Student: How does an antibody grip a surface where acidic and basic side chains sit beside exposed hydrophobic ones? That is the problem posed by this largely helical site on an anti-anti-sigma factor from Streptomycetaceae.

The target is: MPTPNADRPLRITTLTTPTPARVLHLAGEADYTSHHQLRMALAAALHDRPPLLVLDLSDLEFCDSTFLAELFRARSKAPGVPLVLATPGPQVRRLLDITGADQILTVTDSVPAAIEHHVMHIPEQHKHSTGDQLEP

The starting Fv, with heavy and light chains each numbered sequentially, is: VH: QVKLVESGGGVVQPGRSLRLSCEASGFTFSVFQMHWVRQAPGKGLEWVAVISEFTGKKYYADSVKGRFTISRDNSKNTVFMQMDSLRAEDTAVYYCHRGPIVPELTPAYWGQGTLVTVSS VL: DIQMTQSPSTLSASVGDRVTITCRASQSVDDYLAWYQQKAGKAPKLLIYKASSLQSGVPSRFSGSGSETDFTLTISSLQPDDVATYYCQQNDYYPLTFGQGTKVEIK

Structure prediction before any mutation:
């Protein structure tokens, strides 16, 4: 009767990086029981409108449709902030593929690749204005 | 083309049971949350139950909790609702409803409904 | 549980009139609010998702606004095809809940 994944709650941590990118590490399961937690974390991460938000999904074991709904809502509420998904596992990648979300959201194989992808797509004039401050 | 086809409705006496089925086609059933929503004759819409796509977690409206059981069989692209201890107030059209994931890409869909009448 | 209260219950208006239907949630539902149109004998049809986003294929005379607890569906110029019952629905918390409905009629 118990589900095999009932005891793996979503855990979200902010990773310190040497770049102005905001990086959130997600672990465990992202489903209906955690979507308000996720919404609050995304809102906090986007509050000061960082030049890039990266979600490190390397330890995210499962997600369902509510995870995607929260990502798209966060993206629409902060449209000037790129949102990149790094290192999704097989289950997460399958959901992105089936829904077509990977045609809208940028997916990379690593956090460094997400940061590199963003730098390559910044117009040359704007590169000088974004790199000065990383501190919490 | 997305299709949801409900079946299993009928006329039953109070205290009896019915089992509703909803067969899905035209989309990848296994990744969608599936819902039942009902509408009593001449009344508004009432959400009844949901079953999650991966974990099988289930949630119910208080009015049916303990009497109705939602389930799914992904190999048959089918969602079910076992309705036990039926009461007159359960008389309604029961809609199968595919919840949205990304509304712009995978919007909500509704079946045609199946009528359940509970009367003596 | 989140109660959704619609107003008015019934509305009669002339073709071309601006029609406004309101929906109040008993607690915040952020923008997790949908509007449905239901014509007699048919399943509900989605009009608005995320409080204000127009579903593909829905005429631009329909619009939604609001957030948190207070939401509005507007029909800028009522047409005969808009005779229906309209429902708001929150999908932020289970149990999902609908407003009681607003029946829109032509005078």

Tutor: It must cover the greasy patches while giving buried polar groups new partners. All structures and binding outcomes here are computed, not measured.

Student: Take heavy glutamine 33 to glutamate, isoleucine 101 to threonine and leucine 105 to phenylalanine, with light tyrosine 94 to proline. On the target, the glutamine grazes Asp64 through Thr66, the isoleucine meets Ser65, Leu68 and Thr99, the leucine meets Gly100 and Ile104, and the tyrosine holds Tyr32 by packing and a backbone hydrogen bond. How is the favourability of binding affected?

Tutor: It is predicted to go down. No reliable pose emerges, so contacts cannot say which substitution is responsible.

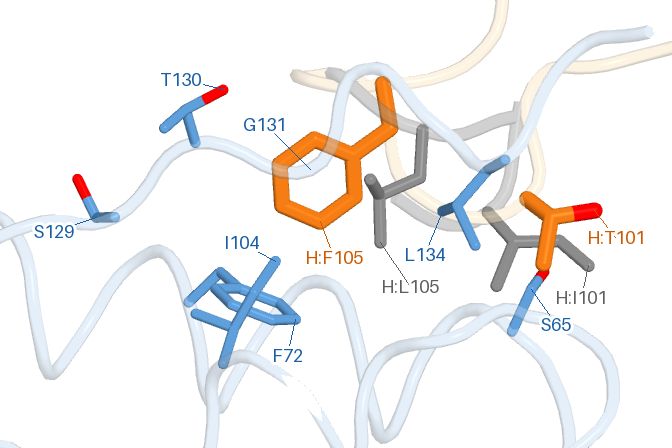
Heavy leucine 105 to phenylalanine and isoleucine 101 to threonine, with old side chains gray, new ones orange, and target residues including Ser65, Phe72 and Ile104 blue. These views use one predicted model apiece and draw its polar contacts as dashes; some don't hold up in repeat predictions, and the text doesn't count them.

Student: Heavy tyrosine 59 to leucine, with light tyrosine 32 to lysine. The first rests on target Tyr32; the second lies against target Arg39 and Arg73 and hydrogen-bonds to Glu70. What happens to complex formation?

Tutor: It is predicted to be about unaffected, and the parent stays. Leucine keeps the packing, while lysine loses the ring's contacts and puts a positive charge near target Arg39. New polar contacts elsewhere may compensate.

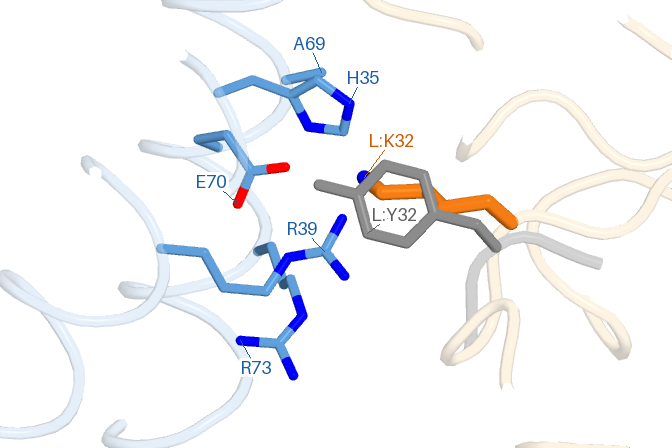
Light tyrosine 32 to lysine, with target Arg39, Glu70 and Arg73.

Student: Heavy phenylalanine 54 to serine and light tyrosine 94 to alanine replace one ring touching target Cys63, Asp64 and Leu95 and another touching target Tyr32. Would this variant lose grip?

Tutor: No, its modelled grip stays about the same, and the parent is kept. Serine touches target Phe62, while alanine only grazes target Tyr32. Neither ring seems indispensable here.

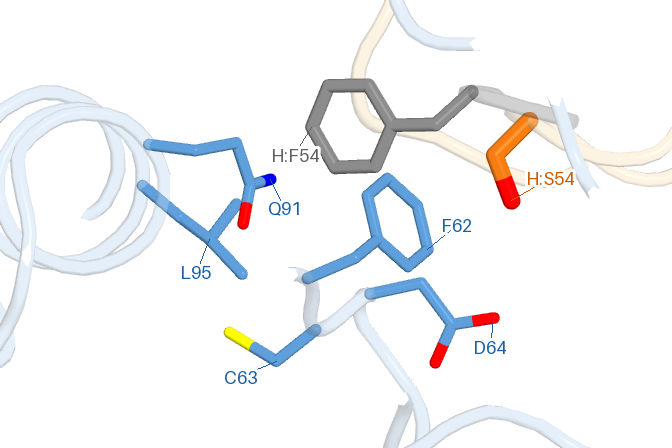
Heavy phenylalanine 54 to serine, with target Phe62, Asp64 and Leu95.

Student: Consider heavy leucine 105 to glycine, with light aspartate 30 to asparagine, aspartate 31 to glutamate and tyrosine 93 to arginine. On the target, the leucine meets Ile104, the aspartates pair with Arg39, Arg73 and Lys77, and the tyrosine touches His36. Is the binder less effective?

Tutor: Yes, far less, by prediction. There is no dependable pose to explain it, though losing a charge and a hydrophobic side chain could contribute.

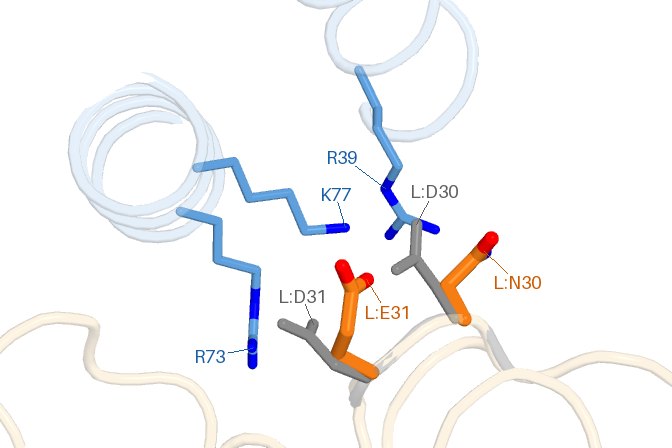
Light aspartate 30 to asparagine and aspartate 31 to glutamate, overlaid on the parent's pose, with target Arg39, Arg73 and Lys77.

Student: Heavy serine 52 to arginine and isoleucine 101 to leucine. The serine has no steady partner, and the isoleucine meets target Ser65, Leu68 and Thr99. Which way does affinity move?

Tutor: Predicted affinity moves sharply upward, and this becomes the parent. Arginine forms a salt bridge with target Asp64 and hydrogen bonds with Ser65 and Thr66. Leucine keeps the old contacts, so the likelier cause is arginine reaching an acidic, polar patch that serine cannot.

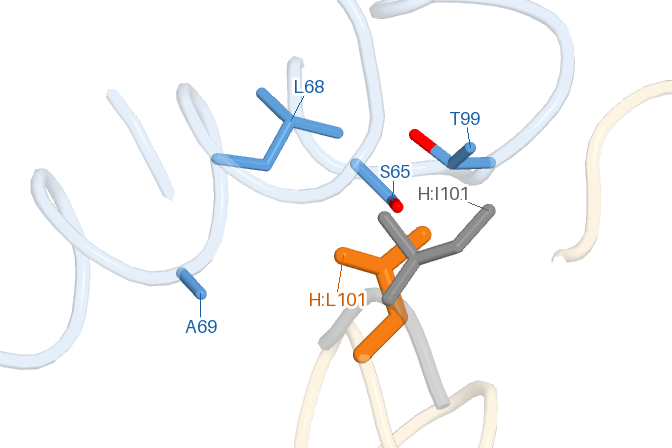
Heavy isoleucine 101 to leucine, with target Ser65, Leu68 and Thr99.

Student: Heavy glutamate 104 to leucine and leucine 105 to isoleucine, with light tyrosine 32 to glutamine and aspartate 92 to glutamine. Both heavy residues lie by target Ile104. The tyrosine engages target Arg39, Glu70 and Arg73, and the aspartate binds target His35 and Arg39. Stronger, weaker or no change?

Tutor: A much weaker binder is predicted. Light Gln92 hydrogen-bonds to target Arg39, but the other three make little contact. Losing both a salt bridge and aromatic packing at that arginine probably hurts.

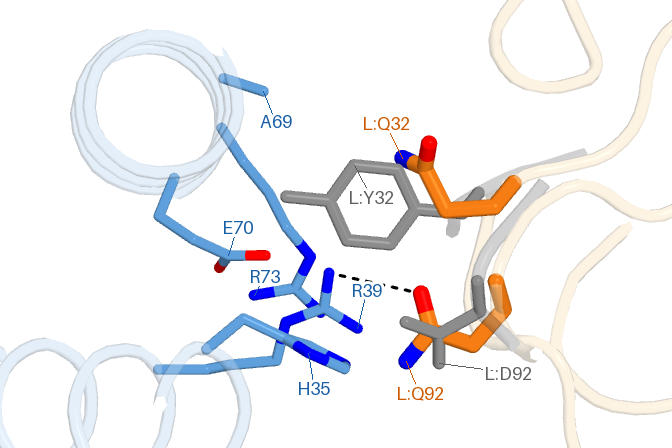
Light aspartate 92 to glutamine and tyrosine 32 to glutamine, with target His35, Arg39, Glu70 and Arg73.

Student: Heavy glutamate 53 to arginine and leucine 105 to phenylalanine, with light tyrosine 94 to arginine. The glutamate hydrogen-bonds to target Ser65 beside the like-charged Asp64; the others touch target Ile104 and Tyr32. How does favourability respond?

Tutor: Computed favourability falls steeply, with no trustworthy pose. One possibility is that glutamate's hydrogen bonds matter more than its repulsion.

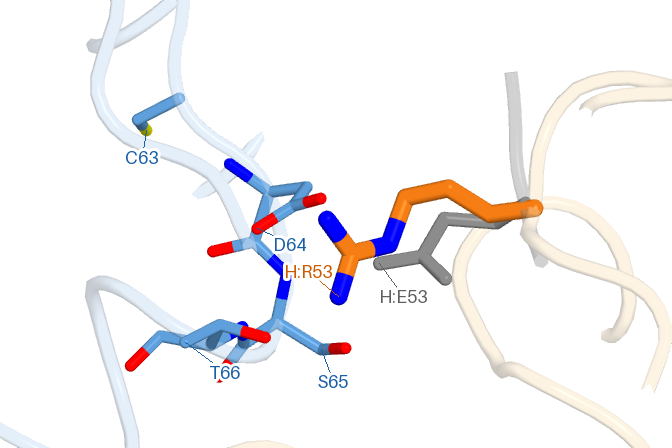
Heavy glutamate 53 to arginine, overlaid on the parent's pose, with target Asp64 and Ser65.

Student: Light aspartate 92 to tyrosine and tyrosine 93 to arginine. Both contact target His35, and the aspartate pairs with target Arg39. What is the forecast for complex formation?

Tutor: It is predicted to be strongly disfavoured. Light Tyr92 touches and hydrogen-bonds to target Arg39, while light Arg93 only brushes target Tyr32. A more positive loop probably suits this basic patch poorly.

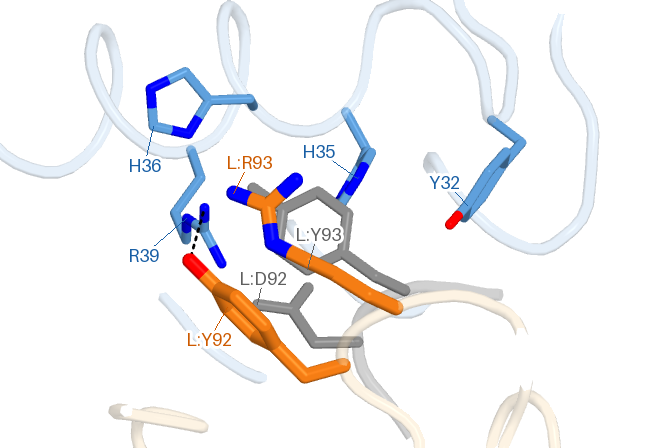
Light aspartate 92 to tyrosine and tyrosine 93 to arginine, with target Tyr32, His35, His36 and Arg39.

Student: Heavy threonine 28 to tyrosine, with light tyrosine 94 to leucine. They sit against target Ile98 and Tyr32 respectively. Would the grip loosen?

Tutor: Yes, greatly in the model, and the pose is uncertain. Since an earlier variant tolerates alanine at light 94, added bulk at heavy 28 is a suspect, though unproven.

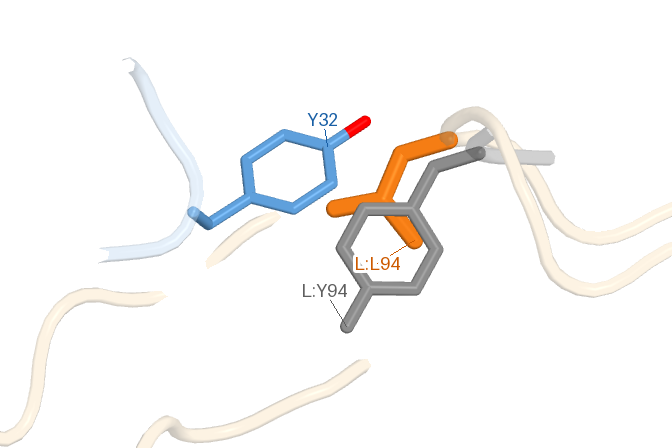
Light tyrosine 94 to leucine, with target Tyr32.

Student: Heavy arginine 52 to serine and threonine 106 to serine. The arginine binds target Asp64, Ser65 and Thr66, while the threonine skims target Thr99. Does this make the binder less effective?

Tutor: Yes, it is expected to be far less effective. Neither serine holds a steady contact. Heavy Leu101 is still present, which strengthens the case that arginine drives the earlier gain.

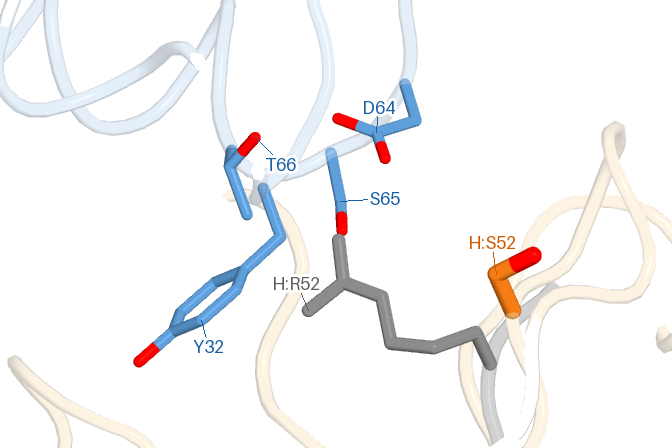
Heavy arginine 52 to serine, with target Asp64, Ser65 and Thr66.

Student: Heavy glutamate 53 to methionine, with light aspartate 31 to asparagine and tyrosine 94 to phenylalanine. On the target, the glutamate binds Ser65, the aspartate Arg73 and Lys77, and the tyrosine Tyr32. Where does affinity go?

Tutor: Downward, in the prediction. Methionine lies against target Phe62 and Asp64, phenylalanine against target Tyr32 and Thr33, and asparagine has no steady partner. The pose shifts and heavy Arg52 trades target Asp64 for Glu29, so a disturbed polar network may be responsible.

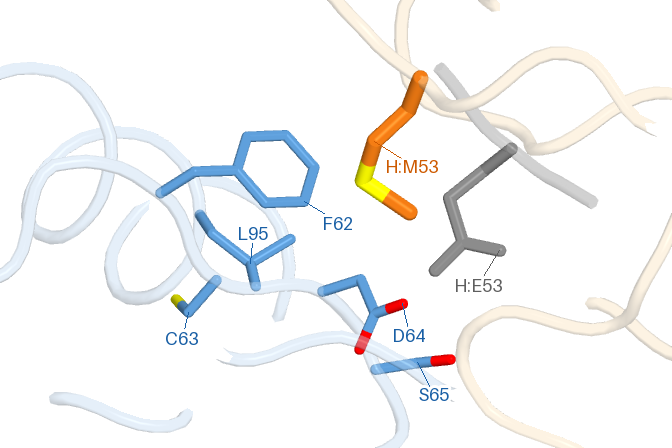
Heavy glutamate 53 to methionine, with target Phe62, Asp64 and Ser65.

Student: Heavy valine 31 to isoleucine, glycine 56 to aspartate and glycine 99 to glutamate, with light aspartate 31 to tyrosine. The valine touches target Leu95 and Ile98, the glycines lack steady contacts, and the aspartate pairs with target Arg73 and Lys77. Stronger, weaker or unchanged?

Tutor: A stronger predicted binder, and the new parent. Isoleucine touches target Ile98, tyrosine leans on target Arg73 without the salt bridges, and neither new acid finds a steady target partner. These contacts do not explain the gain.

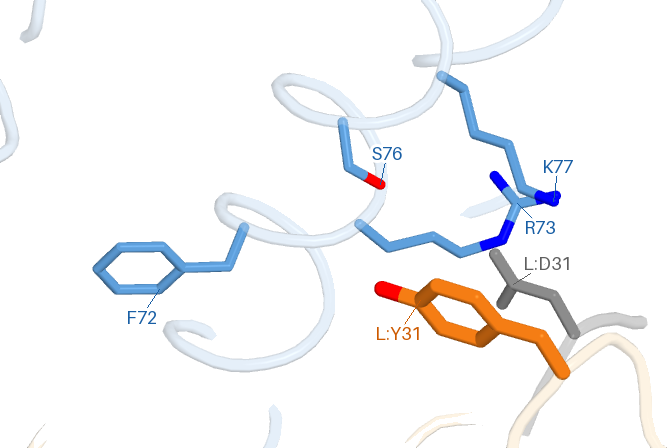
Light aspartate 31 to tyrosine, with target Arg73 and Lys77.

Student: Heavy phenylalanine 54 to asparagine, threonine 55 to arginine and leucine 105 to glycine. On the target, the ring covers Phe62, Asp64 and Leu95, the threonine touches Phe62, and the leucine meets Gly100 and Ile104. How does complex formation fare?

Tutor: It is predicted to be heavily disfavoured. Arginine gains a salt bridge to target Glu29, but asparagine retains only target Phe62 and glycine loses contact. Serine at heavy 54 is tolerated in an earlier variant, so losing the leucine may matter more.

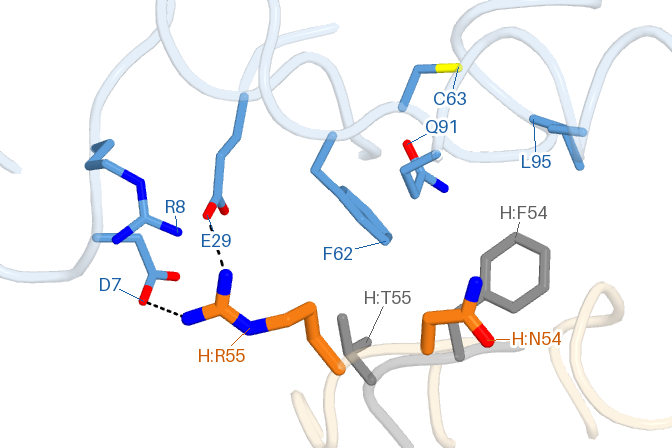
Heavy phenylalanine 54 to asparagine and threonine 55 to arginine, with target Glu29, Phe62 and Leu95.

Student: Heavy glutamate 53 to lysine, with light tyrosine 94 to isoleucine. The old residues still hydrogen-bond to target Ser65 and Tyr32. Would this variant lose its hold?

Tutor: Yes, its predicted hold loosens greatly, leaving no credible pose. Lysine cannot accept hydrogen bonds as glutamate does, which may matter, but the isoleucine could also contribute.

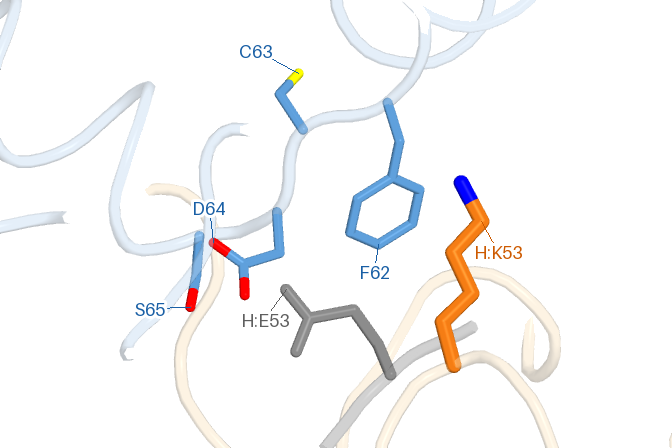
Heavy glutamate 53 to lysine, with target Asp64 and Ser65.

Student: Heavy glutamine 33 to asparagine and valine 102 to proline, with light tyrosine 31 to aspartate. On the target, the glutamine hydrogen-bonds to Ser65, the valine touches Leu68 and Phe72, and the tyrosine rests on Arg73. Is binding less effective?

Tutor: No, it is modelled as more effective, and all three are kept. Asparagine preserves the hydrogen bond, proline adds target Ala69, and aspartate regains salt bridges to target Arg73 and Lys77. Restored charge pairing and a stiffer loop may both help.

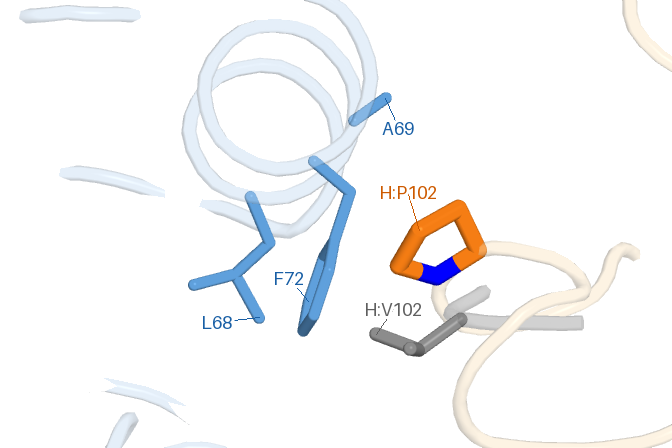
Heavy valine 102 to proline, with target Leu68, Ala69 and Phe72.

Student: Which design is best overall?

Tutor: That one, predicted to bind far better than the start, with a confidently modelled interface. It carries heavy Ile31, Asn33, Arg52, Asp56, Glu99, Leu101 and Pro102 alongside the original light chain.

Its sequence is: VH: QVKLVESGGGVVQPGRSLRLSCEASGFTFSIFNMHWVRQAPGKGLEWVAVIREFTDKKYYADSVKGRFTISRDNSKNTVFMQMDSLRAEDTAVYYCHREPLPPELTPAYWGQGTLVTVSS VL: DIQMTQSPSTLSASVGDRVTITCRASQSVDDYLAWYQQKAGKAPKLLIYKASSLQSGVPSRFSGSGSETDFTLTISSLQPDDVATYYCQQNDYYPLTFGQGTKVEIK

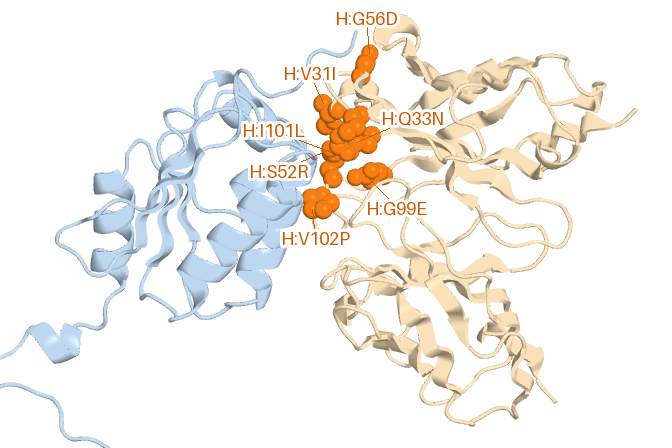
The final complex, with the target pale blue, the binder pale orange and side chains that differ from the start as orange spheres.

Student: So what does this target want from a binder?

Tutor: The predictions most clearly favour arginine at heavy 52, reaching target Asp64 and Thr66, with glutamate at heavy 53 and an amide at heavy 33 hydrogen-bonding to target Ser65. They favour nonpolar residues at heavy 101, 102 and 105 around target Leu68, Phe72 and Thr99. On the light chain, they favour aspartates at 30, 31 and 92, plus tyrosine at 32, facing target Arg39, Arg73 and Lys77, although light 31 and 32 tolerate some alternatives.

They disfavour variants with a positive charge at heavy 53, glycine or phenylalanine at heavy 105, or no acid at light 92. Those substitutions always come with others, so each warning remains an inference.